# Replacements in an antibody Fv directed at endoribonuclease L-PSP

The surface covered by this antibody Fv consisted of helices and neighbouring loops of endoribonuclease L-PSP from Alphaproteobacteria. It presented a mixture of charged, polar and hydrophobic groups. All structures and effects on binding described here were computed rather than measured.

Target sequence: MFEVVKTGLLPSTAPVNGTVKSGTTIYSVQVPRDQTTGKTVEGDIKVQMRQTLSNLKQAIEAGGGTLADVAQVIIYITAKSDFAGMNEVYKEFFHDPYPSRATIVAELMGEGTLVEIVAHANLGKA

Starting Fv: VH: EVQLLESGGGLVQPGGSLRLSCAVSGISLSDSHMNWVRQAPGKGLEWIGIIYLNGVTHYATWAKGRFTISRDNSKNTVYLQMNSLRAEDTAVYYCARFFRTRGYYDAFDLWGQGTLVTVSS VL: DIQMTQSPSSVSASVGDRVTITCQSSPSIVPPFLSWYQQKPGKAPKLLIYEASTLQSGVPSRFSGSGSGTDFTLTISSLQPEDFATYYCGGTSPYGPGYTFGGGTKVEIK

Computed backbone of the complex, before any changes:
Amino acid sequence: MFEVVKTGLLPSTAPVNGTVKSGTTIYSVQVPRDQTTGKTVEGDIKVQMRQTLSNLKQAIEAGGGTLADVAQVIIYITAKSDFAGMNEVYKEFFHDPYPSRATIVAELMGEGTLVEIVAHANLGKA
Amino acid sequence: EVQLLESGGGLVQPGGSLRLSCAVSGISLSDSHMNWVRQAPGKGLEWIGIIYLNGVTHYATWAKGRFTISRDNSKNTVYLQMNSLRAEDTAVYYCARFFRTRGYYDAFDLWGQGTLVTVSS
Amino acid sequence: DIQMTQSPSSVSASVGDRVTITCQSSPSIVPPFLSWYQQKPGKAPKLLIYEASTLQSGVPSRFSGSGSGTDFTLTISSLQPEDFATYYCGGTSPYGPGYTFGGGTKVEIK
Repeated sequence: MFEVVKTGLLPSTAPVNGTVKSGTTIYSVQVPRDQTTGKTVEGDIKVQMRQTLSNLKQAIEAGGGTLADVAQVIIYITAKSDFAGMNEVYKEFFHDPYPSRATIVAELMGEGTLVEIVAHANLGKA
Repeated sequence: EVQLLESGGGLVQPGGSLRLSCAVSGISLSDSHMNWVRQAPGKGLEWIGIIYLNGVTHYATWAKGRFTISRDNSKNTVYLQMNSLRAEDTAVYYCARFFRTRGYYDAFDLWGQGTLVTVSS
Repeated sequence: DIQMTQSPSSVSASVGDRVTITCQSSPSIVPPFLSWYQQKPGKAPKLLIYEASTLQSGVPSRFSGSGSGTDFTLTISSLQPEDFATYYCGGTSPYGPGYTFGGGTKVEIK
């Protein structure tokens, strides 16, 4: 059982919801979608990471949480050479104690997309 | 033309309650995140809280438990319910909208005129 | 909680002067989450700059913003009579949806 979180982010045309909530747990997947144009923001890994994490921040907050409630992230990047830049921006949005994290190199479905983030947040007791 | 208009301010005794309104015109409230900000006489700006388009709220730590933000989309109005008022709550109260571009910054691009609340015995 | 420390608390300046106002955050914040506001007596604040350096529509080019991390600056390159006002920085914490304003900087005529 889960509810769809109305985040104010532009919706996907695919059969998915970007953010859902089940009890005290928020599940969110974010991409570097520019919220004015609906397209992948143009730029390098740092530009795309900032857009993706800003989208995530809005989604988690709309679900009643904060980025401090994110317990686990899975970060997909398209090249190992982007790892350092990805981490640099990651440290701008997350601070100690850091969430559990995996970072994986994979081909992504979005045209021009360099990063995609899966995040799980836990708000504690419902 | 988009406008925010606060009302409901006035004189109230310590320990009392007051409900402020923010009437929104020119846009649909159902598409907006709305905030309350206050300013004590001669002092700086202090954020109170936000209500998201979906009704989820977040508050400043000092406001939590005493202040409640709500919305009525059918009246295009946001409310601030203030309880257990104290002298230090004397301020001009503003409603304000977050400007959202690209989805990653929080800036107040639209403010109401403010309404004065005076807490005095 | 994030703290925003503005300095100076006031500045006395003449028309044509360059004025610099600083805002220091604790902890650090990213540029997308920092803004500058102008407030004249009896009026609501007005957004000047968002994303630390981007001018809001209709704001004169004599206003500029810069900085990142913990240190941010608002500069008025040539002060005009209409610029005598109080200026606030504002920003959010990555730890929550909360918003914090700096204490303000009053720019007064010399």

The prefixes H: and L: mark the binder's heavy and light chains, and unprefixed residues belong to the target. Numbering is sequential along each chain.

At the start, CDR-H2 engaged Lys6, Glu61, Ala62 and Gly64, while CDR-H3 reached Gly8, Gln51 and Ser54. The light chain contacted Lys57, Glu61, Thr66, Glu92, Phe93 and His95. A script chose the replacements, and each design was built from and compared with the best one so far, called the template.

## 1. L:Phe33Pro/L:Gly96Asp

The L:Phe33Pro/L:Gly96Asp variant's predicted affinity for the target decreased sharply, and the template was kept. L:Phe33 had rested against Lys57 and Phe93, while L:Gly96 had grazed Lys57, Glu61 and Thr66. No reliable complex emerged for the variant. Proline may have distorted CDR-L1, or aspartate may have been repelled by Glu61.

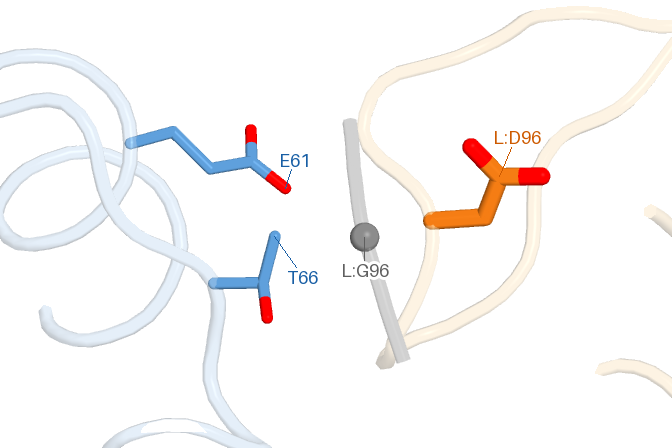
L:Gly96Asp near Glu61 and Thr66, with the old side chain in gray, the new one in orange and target residues in blue. In every panel, a dashed line is a polar contact in that particular model; the discussion ignores those that don't recur across predictions.

## 2. H:Tyr104Arg/L:Phe33Gly

With H:Tyr104Arg/L:Phe33Gly, the binder was expected to bind far less avidly. The aromatic rings that had lain against Ser54 (H:Tyr104) and against Lys57 and Phe93 (L:Phe33) were removed, and the Fv could not be placed with confidence. Arginine may also have been ill suited to a helix bearing the positive Arg50 and Lys57.

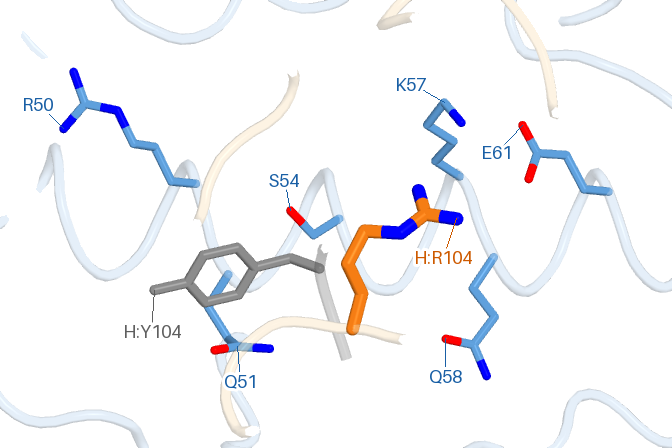
H:Tyr104Arg with Arg50, Ser54, Lys57 and neighbouring target residues.

## 3. H:Thr101Phe/L:Phe33Ser

Essentially no effect on affinity was expected from H:Thr101Phe/L:Phe33Ser, so the template stood. Neither new residue held a stable contact, whereas H:Thr101 had brushed Thr36 and L:Phe33 had met Lys57 and Phe93. A new hydrogen bond from H:Arg100 to Gln58 may have compensated. The L:Phe33 ring thus appeared dispensable in this setting.

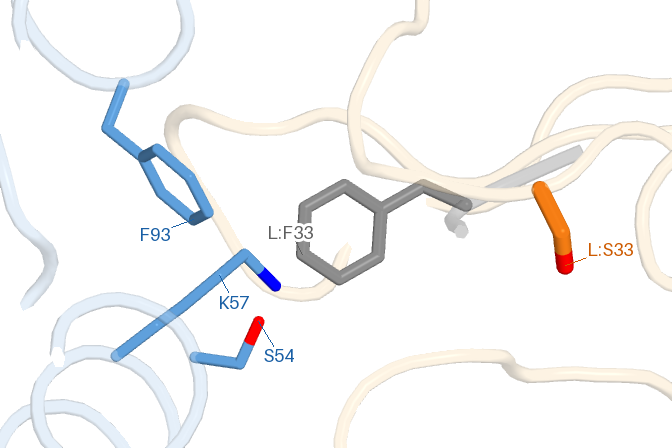
L:Phe33Ser beside Ser54, Lys57 and Phe93.

## 4. H:Tyr104Gly/L:Tyr99Trp

As for H:Tyr104Gly/L:Tyr99Trp, the binder ended up with better predicted binding and became the template. H:Gly104 gave up the tyrosine's packing against Ser54 and only skimmed Gln35 and Gln58. Neither L:Tyr99 nor L:Trp99 engaged the target steadily.

The gains lay nearby: H:Arg100 packed against Gln35, H:Arg102 formed a backbone-to-backbone hydrogen bond with it, and H:Tyr105 settled on Gly8. Glycine plausibly let CDR-H3 fit more closely, although its effect was not isolated.

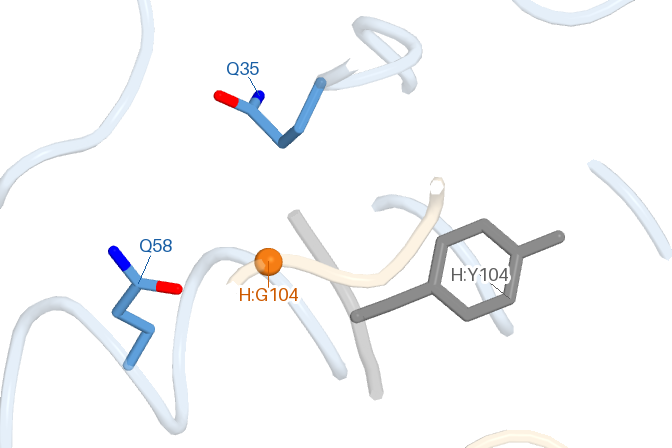
H:Tyr104Gly near Gln35 and Gln58, with the old binder superposed on the new pose.

## 5. H:Arg102Gly/H:Asp106Asn

Once H:Arg102Gly/H:Asp106Asn was made, modelled recognition of the target improved, and both replacements were carried forward. H:Gly102 lost the arginine's packing and salt bridge with Asp34 but kept its backbone hydrogen bonds to Gln35 and Gln51, suggesting that the main chain mattered most here. H:Asn106, like the aspartate, had no lasting contact. The contacts alone did not explain the gain.

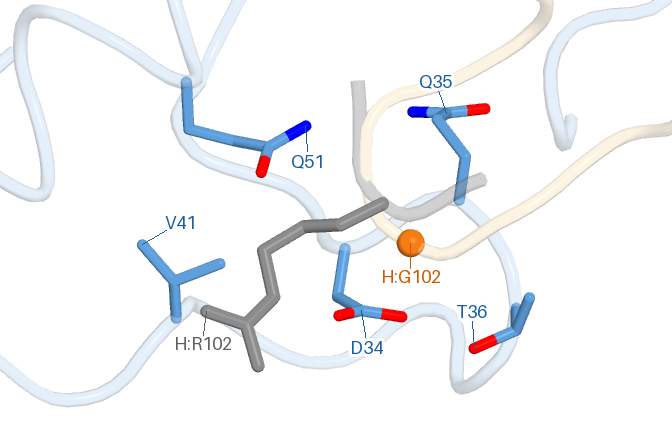
H:Arg102Gly among Asp34, Gln35, Thr36, Val41 and Gln51.

## 6. H:Phe99Tyr/L:Thr92Asp

The H:Phe99Tyr/L:Thr92Asp variant's computed affinity increased, making it the template. Where L:Thr92 had scarcely reached Lys57, L:Asp92 formed a salt bridge, albeit close to the like charge of Glu61. Neither H:Phe99 nor H:Tyr99 made steady contact.

Elsewhere, L:Phe33 exchanged packing on Phe93 for Gln58, L:Tyr95 gained a hydrogen bond to the His95 backbone, and L:Gly96 lost its backbone bond to Lys57. The salt bridge offered a plausible explanation, but the replacements were not tested separately.

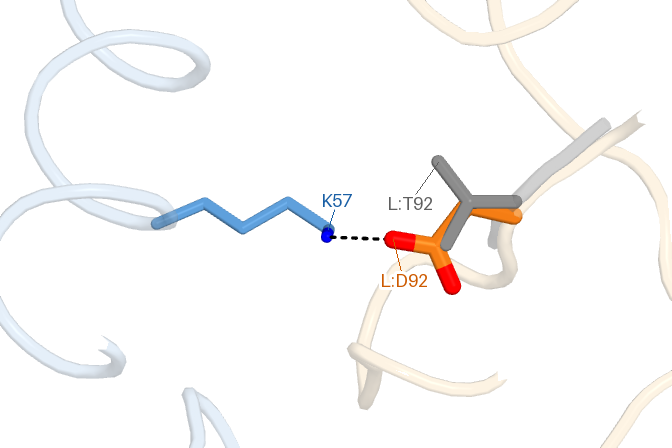
L:Thr92Asp beside Lys57.

## 7. H:Asp31Glu/L:Gly98Phe

With H:Asp31Glu/L:Gly98Phe, the binder was predicted to bind much as before, and the pair was not adopted. Neither position touched the target consistently before or after, which probably explained why larger side chains were tolerated.

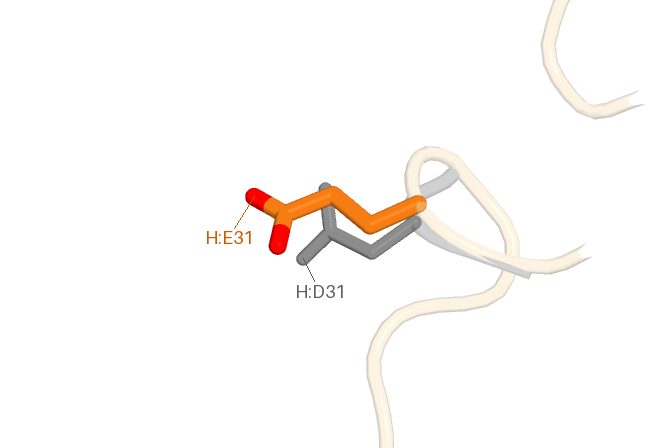
H:Asp31Glu, with no target residue close enough to be drawn.

## 8. H:His33Tyr/H:Gly104Arg

The predicted effect of H:His33Tyr/H:Gly104Arg on affinity was strongly detrimental. H:Tyr33 kept the histidine's hydrogen bond to the Thr7 backbone and added one to that of Gly8, while H:Arg104 lost the glycine's faint contacts. H:Arg100 let go of Gly8 and Leu10, and H:Val56 left Ala62. Tyrosine may have displaced H:Arg100, or the new arginine may have disturbed CDR-H3.

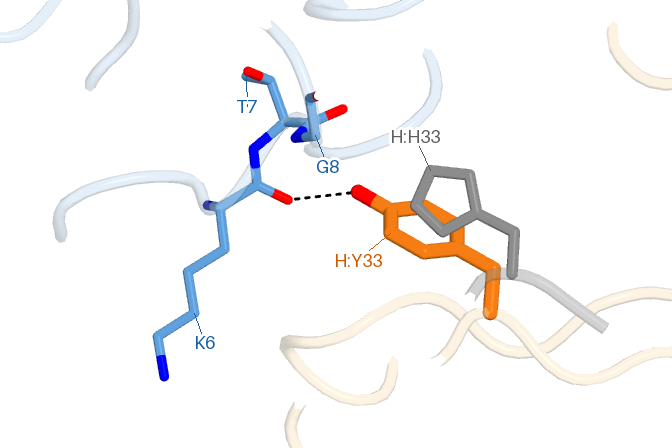
H:His33Tyr alongside Lys6, Thr7 and Gly8.

## 9. H:Asn54Leu/L:Val30Lys

As for H:Asn54Leu/L:Val30Lys, modelled binding ended up far worse, with no dependable pose. A leucine side chain could not reproduce the hydrogen bonds from H:Asn54 to the backbone of Lys6 and Ala62. Lysine, although opposite in charge to Glu92, may have fitted poorly where the compact L:Val30 had met Glu92 and Phe93.

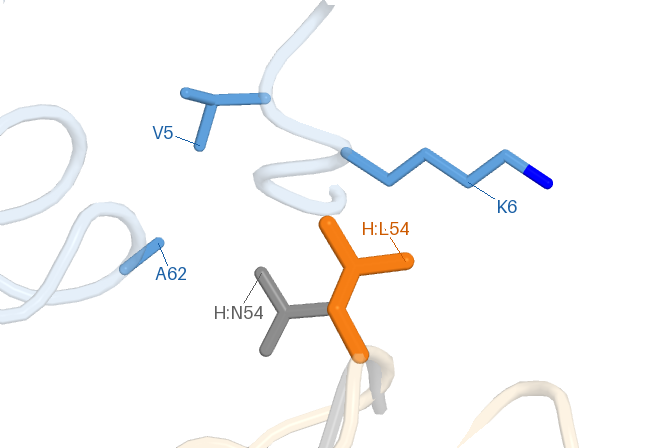
H:Asn54Leu near Val5, Lys6 and Ala62, with the variant superposed on the template's pose.

## 10. H:Gly103Phe/L:Phe33His

When H:Gly103Phe/L:Phe33His was introduced, predicted recognition deteriorated greatly. H:Phe103 packed against Arg50, Gln51 and Ser54 but lacked the glycine's backbone hydrogen bond to Gln58. L:His33 only brushed Ser54, where phenylalanine had covered Ser54, Lys57 and Gln58. H:His33 also lost Thr7, and H:Arg100 lost Gln35. The added packing apparently could not offset these losses.

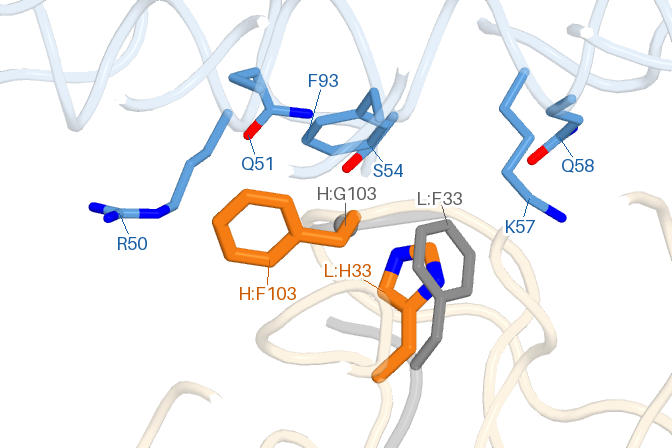
H:Gly103Phe/L:Phe33His with Arg50, Gln51, Ser54, Lys57, Gln58 and Phe93.

## 11. H:His58Glu/L:Val30Ala

The H:His58Glu/L:Val30Ala variant's predicted affinity fell steeply, and its placement was uncertain. H:His58 had hydrogen-bonded to the Glu61 backbone and lain against Gly64. A charged glutamate could not donate such a bond and may have been repelled by Glu61, while alanine offered Glu92 and Phe93 less surface than valine.

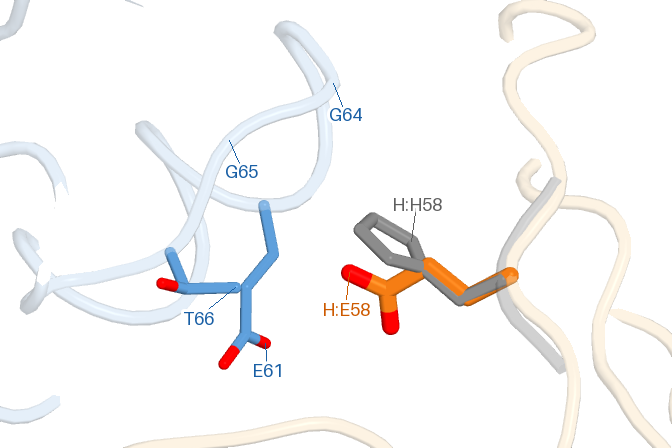
H:His58Glu near Glu61, Gly64, Gly65 and Thr66, overlaid on the template's pose.

## 12. H:Leu53Arg/L:Val30Asp

With H:Leu53Arg/L:Val30Asp, the binder was expected to hold the target much less avidly. H:Leu53 had packed against Lys6 and Gly8, and L:Val30 against Glu92 and Phe93, but the variant gave no trustworthy complex. Both replacements exchanged a hydrophobic contact for possible repulsion, arginine with Lys6 and aspartate with Glu92.

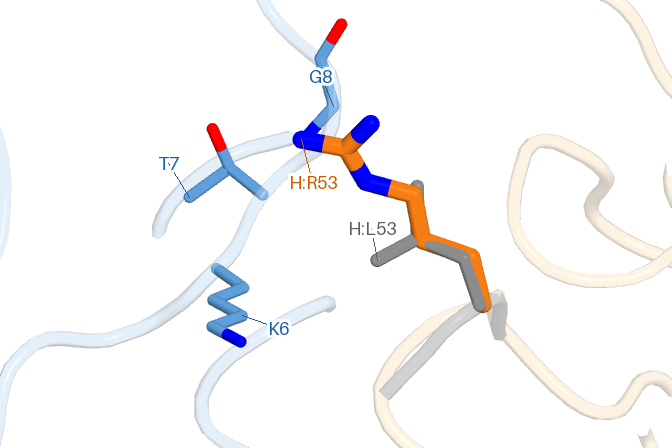
H:Leu53Arg near Lys6, Thr7 and Gly8, overlaid on the template's pose.

## 13. H:Asn54Tyr/L:Pro94Thr

The computed effect of H:Asn54Tyr/L:Pro94Thr on affinity was highly detrimental. H:Tyr54 hydrogen-bonded to Glu3 in place of the backbone of Lys6 and Ala62, and H:Arg100 lost its bond to Gln35. L:Thr94 retained the proline's packing on Phe93 and added hydrogen bonds to the Phe93 backbone and to His95. Together with design 9, this suggested that the H:Asn54 bridge between two target segments was hard to replace.

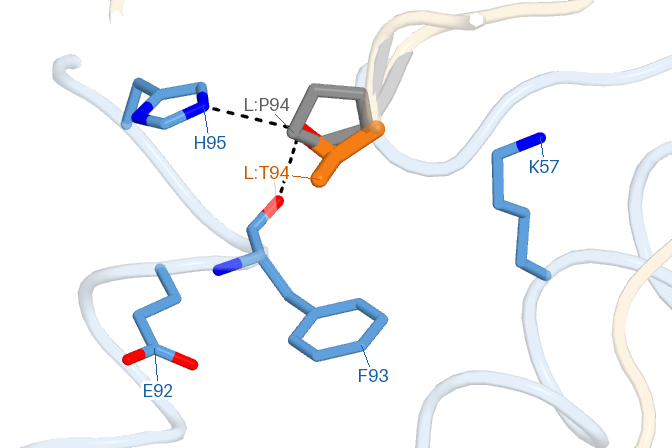
L:Pro94Thr with Lys57, Glu92, Phe93 and His95.

## 14. H:Gly102Asp/H:Gly103Glu

As for H:Gly102Asp/H:Gly103Glu, predicted binding ended up much worse, and no convincing pose was found. The glycines had made backbone hydrogen bonds to Gln35, Gln51 and Gln58. Adjacent acidic side chains may have restricted the loop's shape and repelled Asp34.

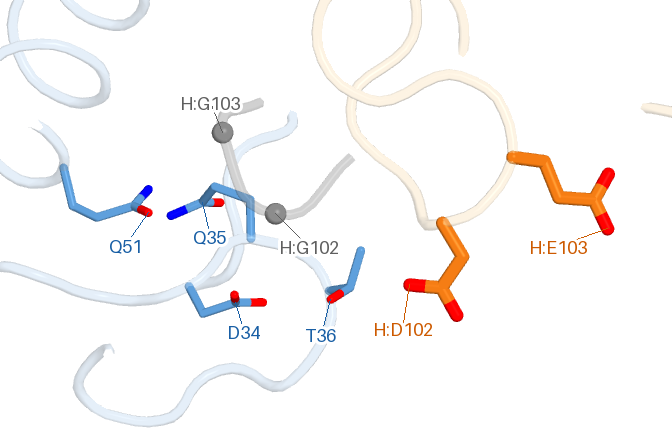
H:Gly102Asp/H:Gly103Glu near Asp34, Gln35, Thr36 and Gln51, superposed on the template's pose.

## 15. H:Arg100Leu/L:Tyr95Trp

Once H:Arg100Leu/L:Tyr95Trp was made, modelled recognition deteriorated severely. H:Arg100 had bonded to the backbone of Gly8 and Gln35 and packed against Leu10 and Gln35, whereas leucine merely grazed Gln58. H:His33, H:Gly103 and H:Tyr105 also lost hydrogen bonds.

L:Trp95 made backbone bonds with Leu67 and Ala68, but of the tyrosine's contacts with Leu67, Ala68, Phe94 and His95 it otherwise kept only packing on His95. Extra packing by L:Phe33 and L:Pro97 seemingly could not make up for the disrupted heavy-chain network.

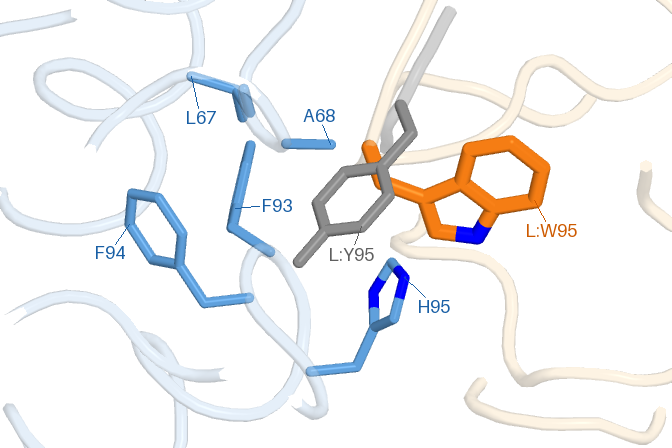
L:Tyr95Trp among Leu67, Ala68, Phe93, Phe94 and His95.

## 16. H:Thr101Leu/H:Gly103Ser

The H:Thr101Leu/H:Gly103Ser variant's computed affinity decreased greatly. H:Leu101 lost the threonine's light touch on Gln35 and Thr36, and the H:Ser103 backbone bonded to Gln51 instead of Gln58. H:Gly102 switched from Gln35 to Thr36, while H:Arg100 and H:His33 lost their bonds to Gln35 and Thr7, respectively. Even these modest replacements appeared to shift CDR-H3.

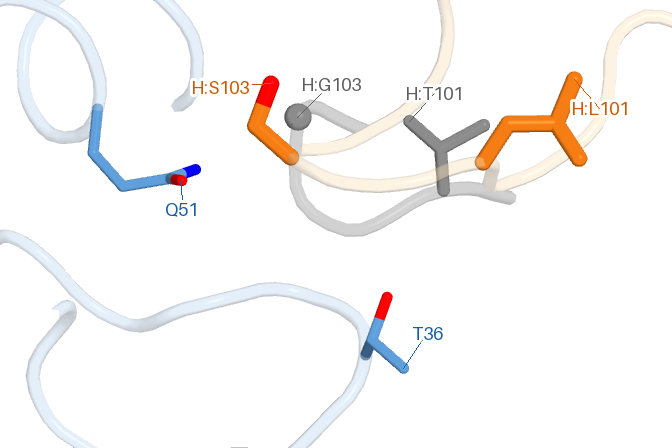
H:Thr101Leu/H:Gly103Ser beside Thr36 and Gln51.

## 17. H:Gly103Asp/L:Phe33Leu

With H:Gly103Asp/L:Phe33Leu, the binder was predicted to bind far less avidly, and it adopted a different pose. H:Asp103 lost the bond to Gln58 and just reached Pro11, while L:Leu33 lay against Thr13 instead of Ser54, Lys57 and Gln58. As in designs 10, 14 and 16, a side chain in place of H:Gly103 may have hindered the loop's fit.

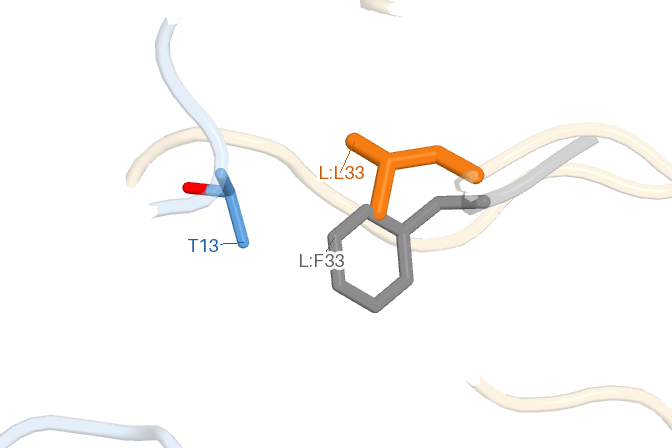
L:Phe33Leu near Thr13, with the old binder superposed on the new pose.

## The final design and the target's preferences

Design 6 was the best overall, with predicted binding far better than that of the starting Fv and a confidently modelled interface. It carried H:Phe99Tyr/H:Arg102Gly/H:Tyr104Gly/H:Asp106Asn and L:Thr92Asp/L:Tyr99Trp.

Final Fv: VH: EVQLLESGGGLVQPGGSLRLSCAVSGISLSDSHMNWVRQAPGKGLEWIGIIYLNGVTHYATWAKGRFTISRDNSKNTVYLQMNSLRAEDTAVYYCARFYRTGGGYNAFDLWGQGTLVTVSS VL: DIQMTQSPSSVSASVGDRVTITCQSSPSIVPPFLSWYQQKPGKAPKLLIYEASTLQSGVPSRFSGSGSGTDFTLTISSLQPEDFATYYCGGDSPYGPGWTFGGGTKVEIK

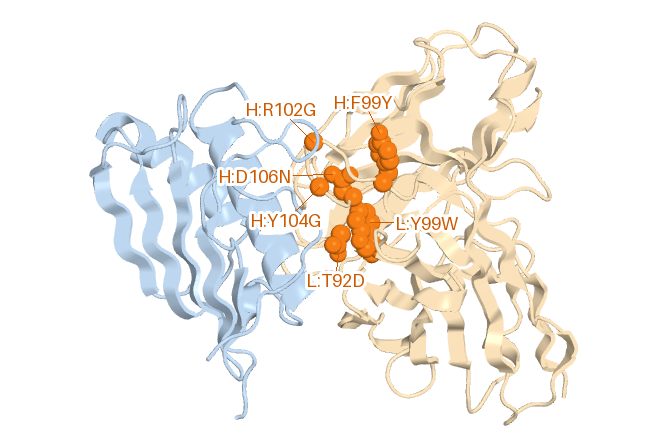
The final complex, with the target in pale blue, the binder in pale orange and side chains that differ from the start as orange spheres.

The predictions favored side chains that hydrogen-bonded to the target's backbone: H:His33 at Thr7, H:Asn54 at Lys6 and Ala62, H:His58 at Glu61, H:Arg100 at Gly8 and Gln35, and H:Tyr105 at Gly8. They also favored a CDR-H3 tip free of bulk, with H:Gly102, H:Gly103 and H:Gly104 bringing the main chain close to Gln35, Gln51 and Gln58.

Around these bonds, the preferred interface used aromatic or aliphatic packing from H:Tyr52 and H:Val56 near Ala62, H:Leu53 on Lys6, L:Val30 and L:Pro94 on Phe93, L:Phe33 along the Lys57 helix, L:Pro97 on Glu61, and L:Tyr95 against Leu67 and Phe94. An acidic residue, L:Asp92, paired with Lys57.

The predictions disfavored designs that replaced H:Gly103, H:Asn54, H:Arg100 or L:Val30, put arginine at heavy-chain position 104, or introduced like charges beside Lys6, Asp34, Glu61 or Glu92 without a compensating salt bridge. Because replacements were always made in pairs, these preferences for individual positions remained inferences.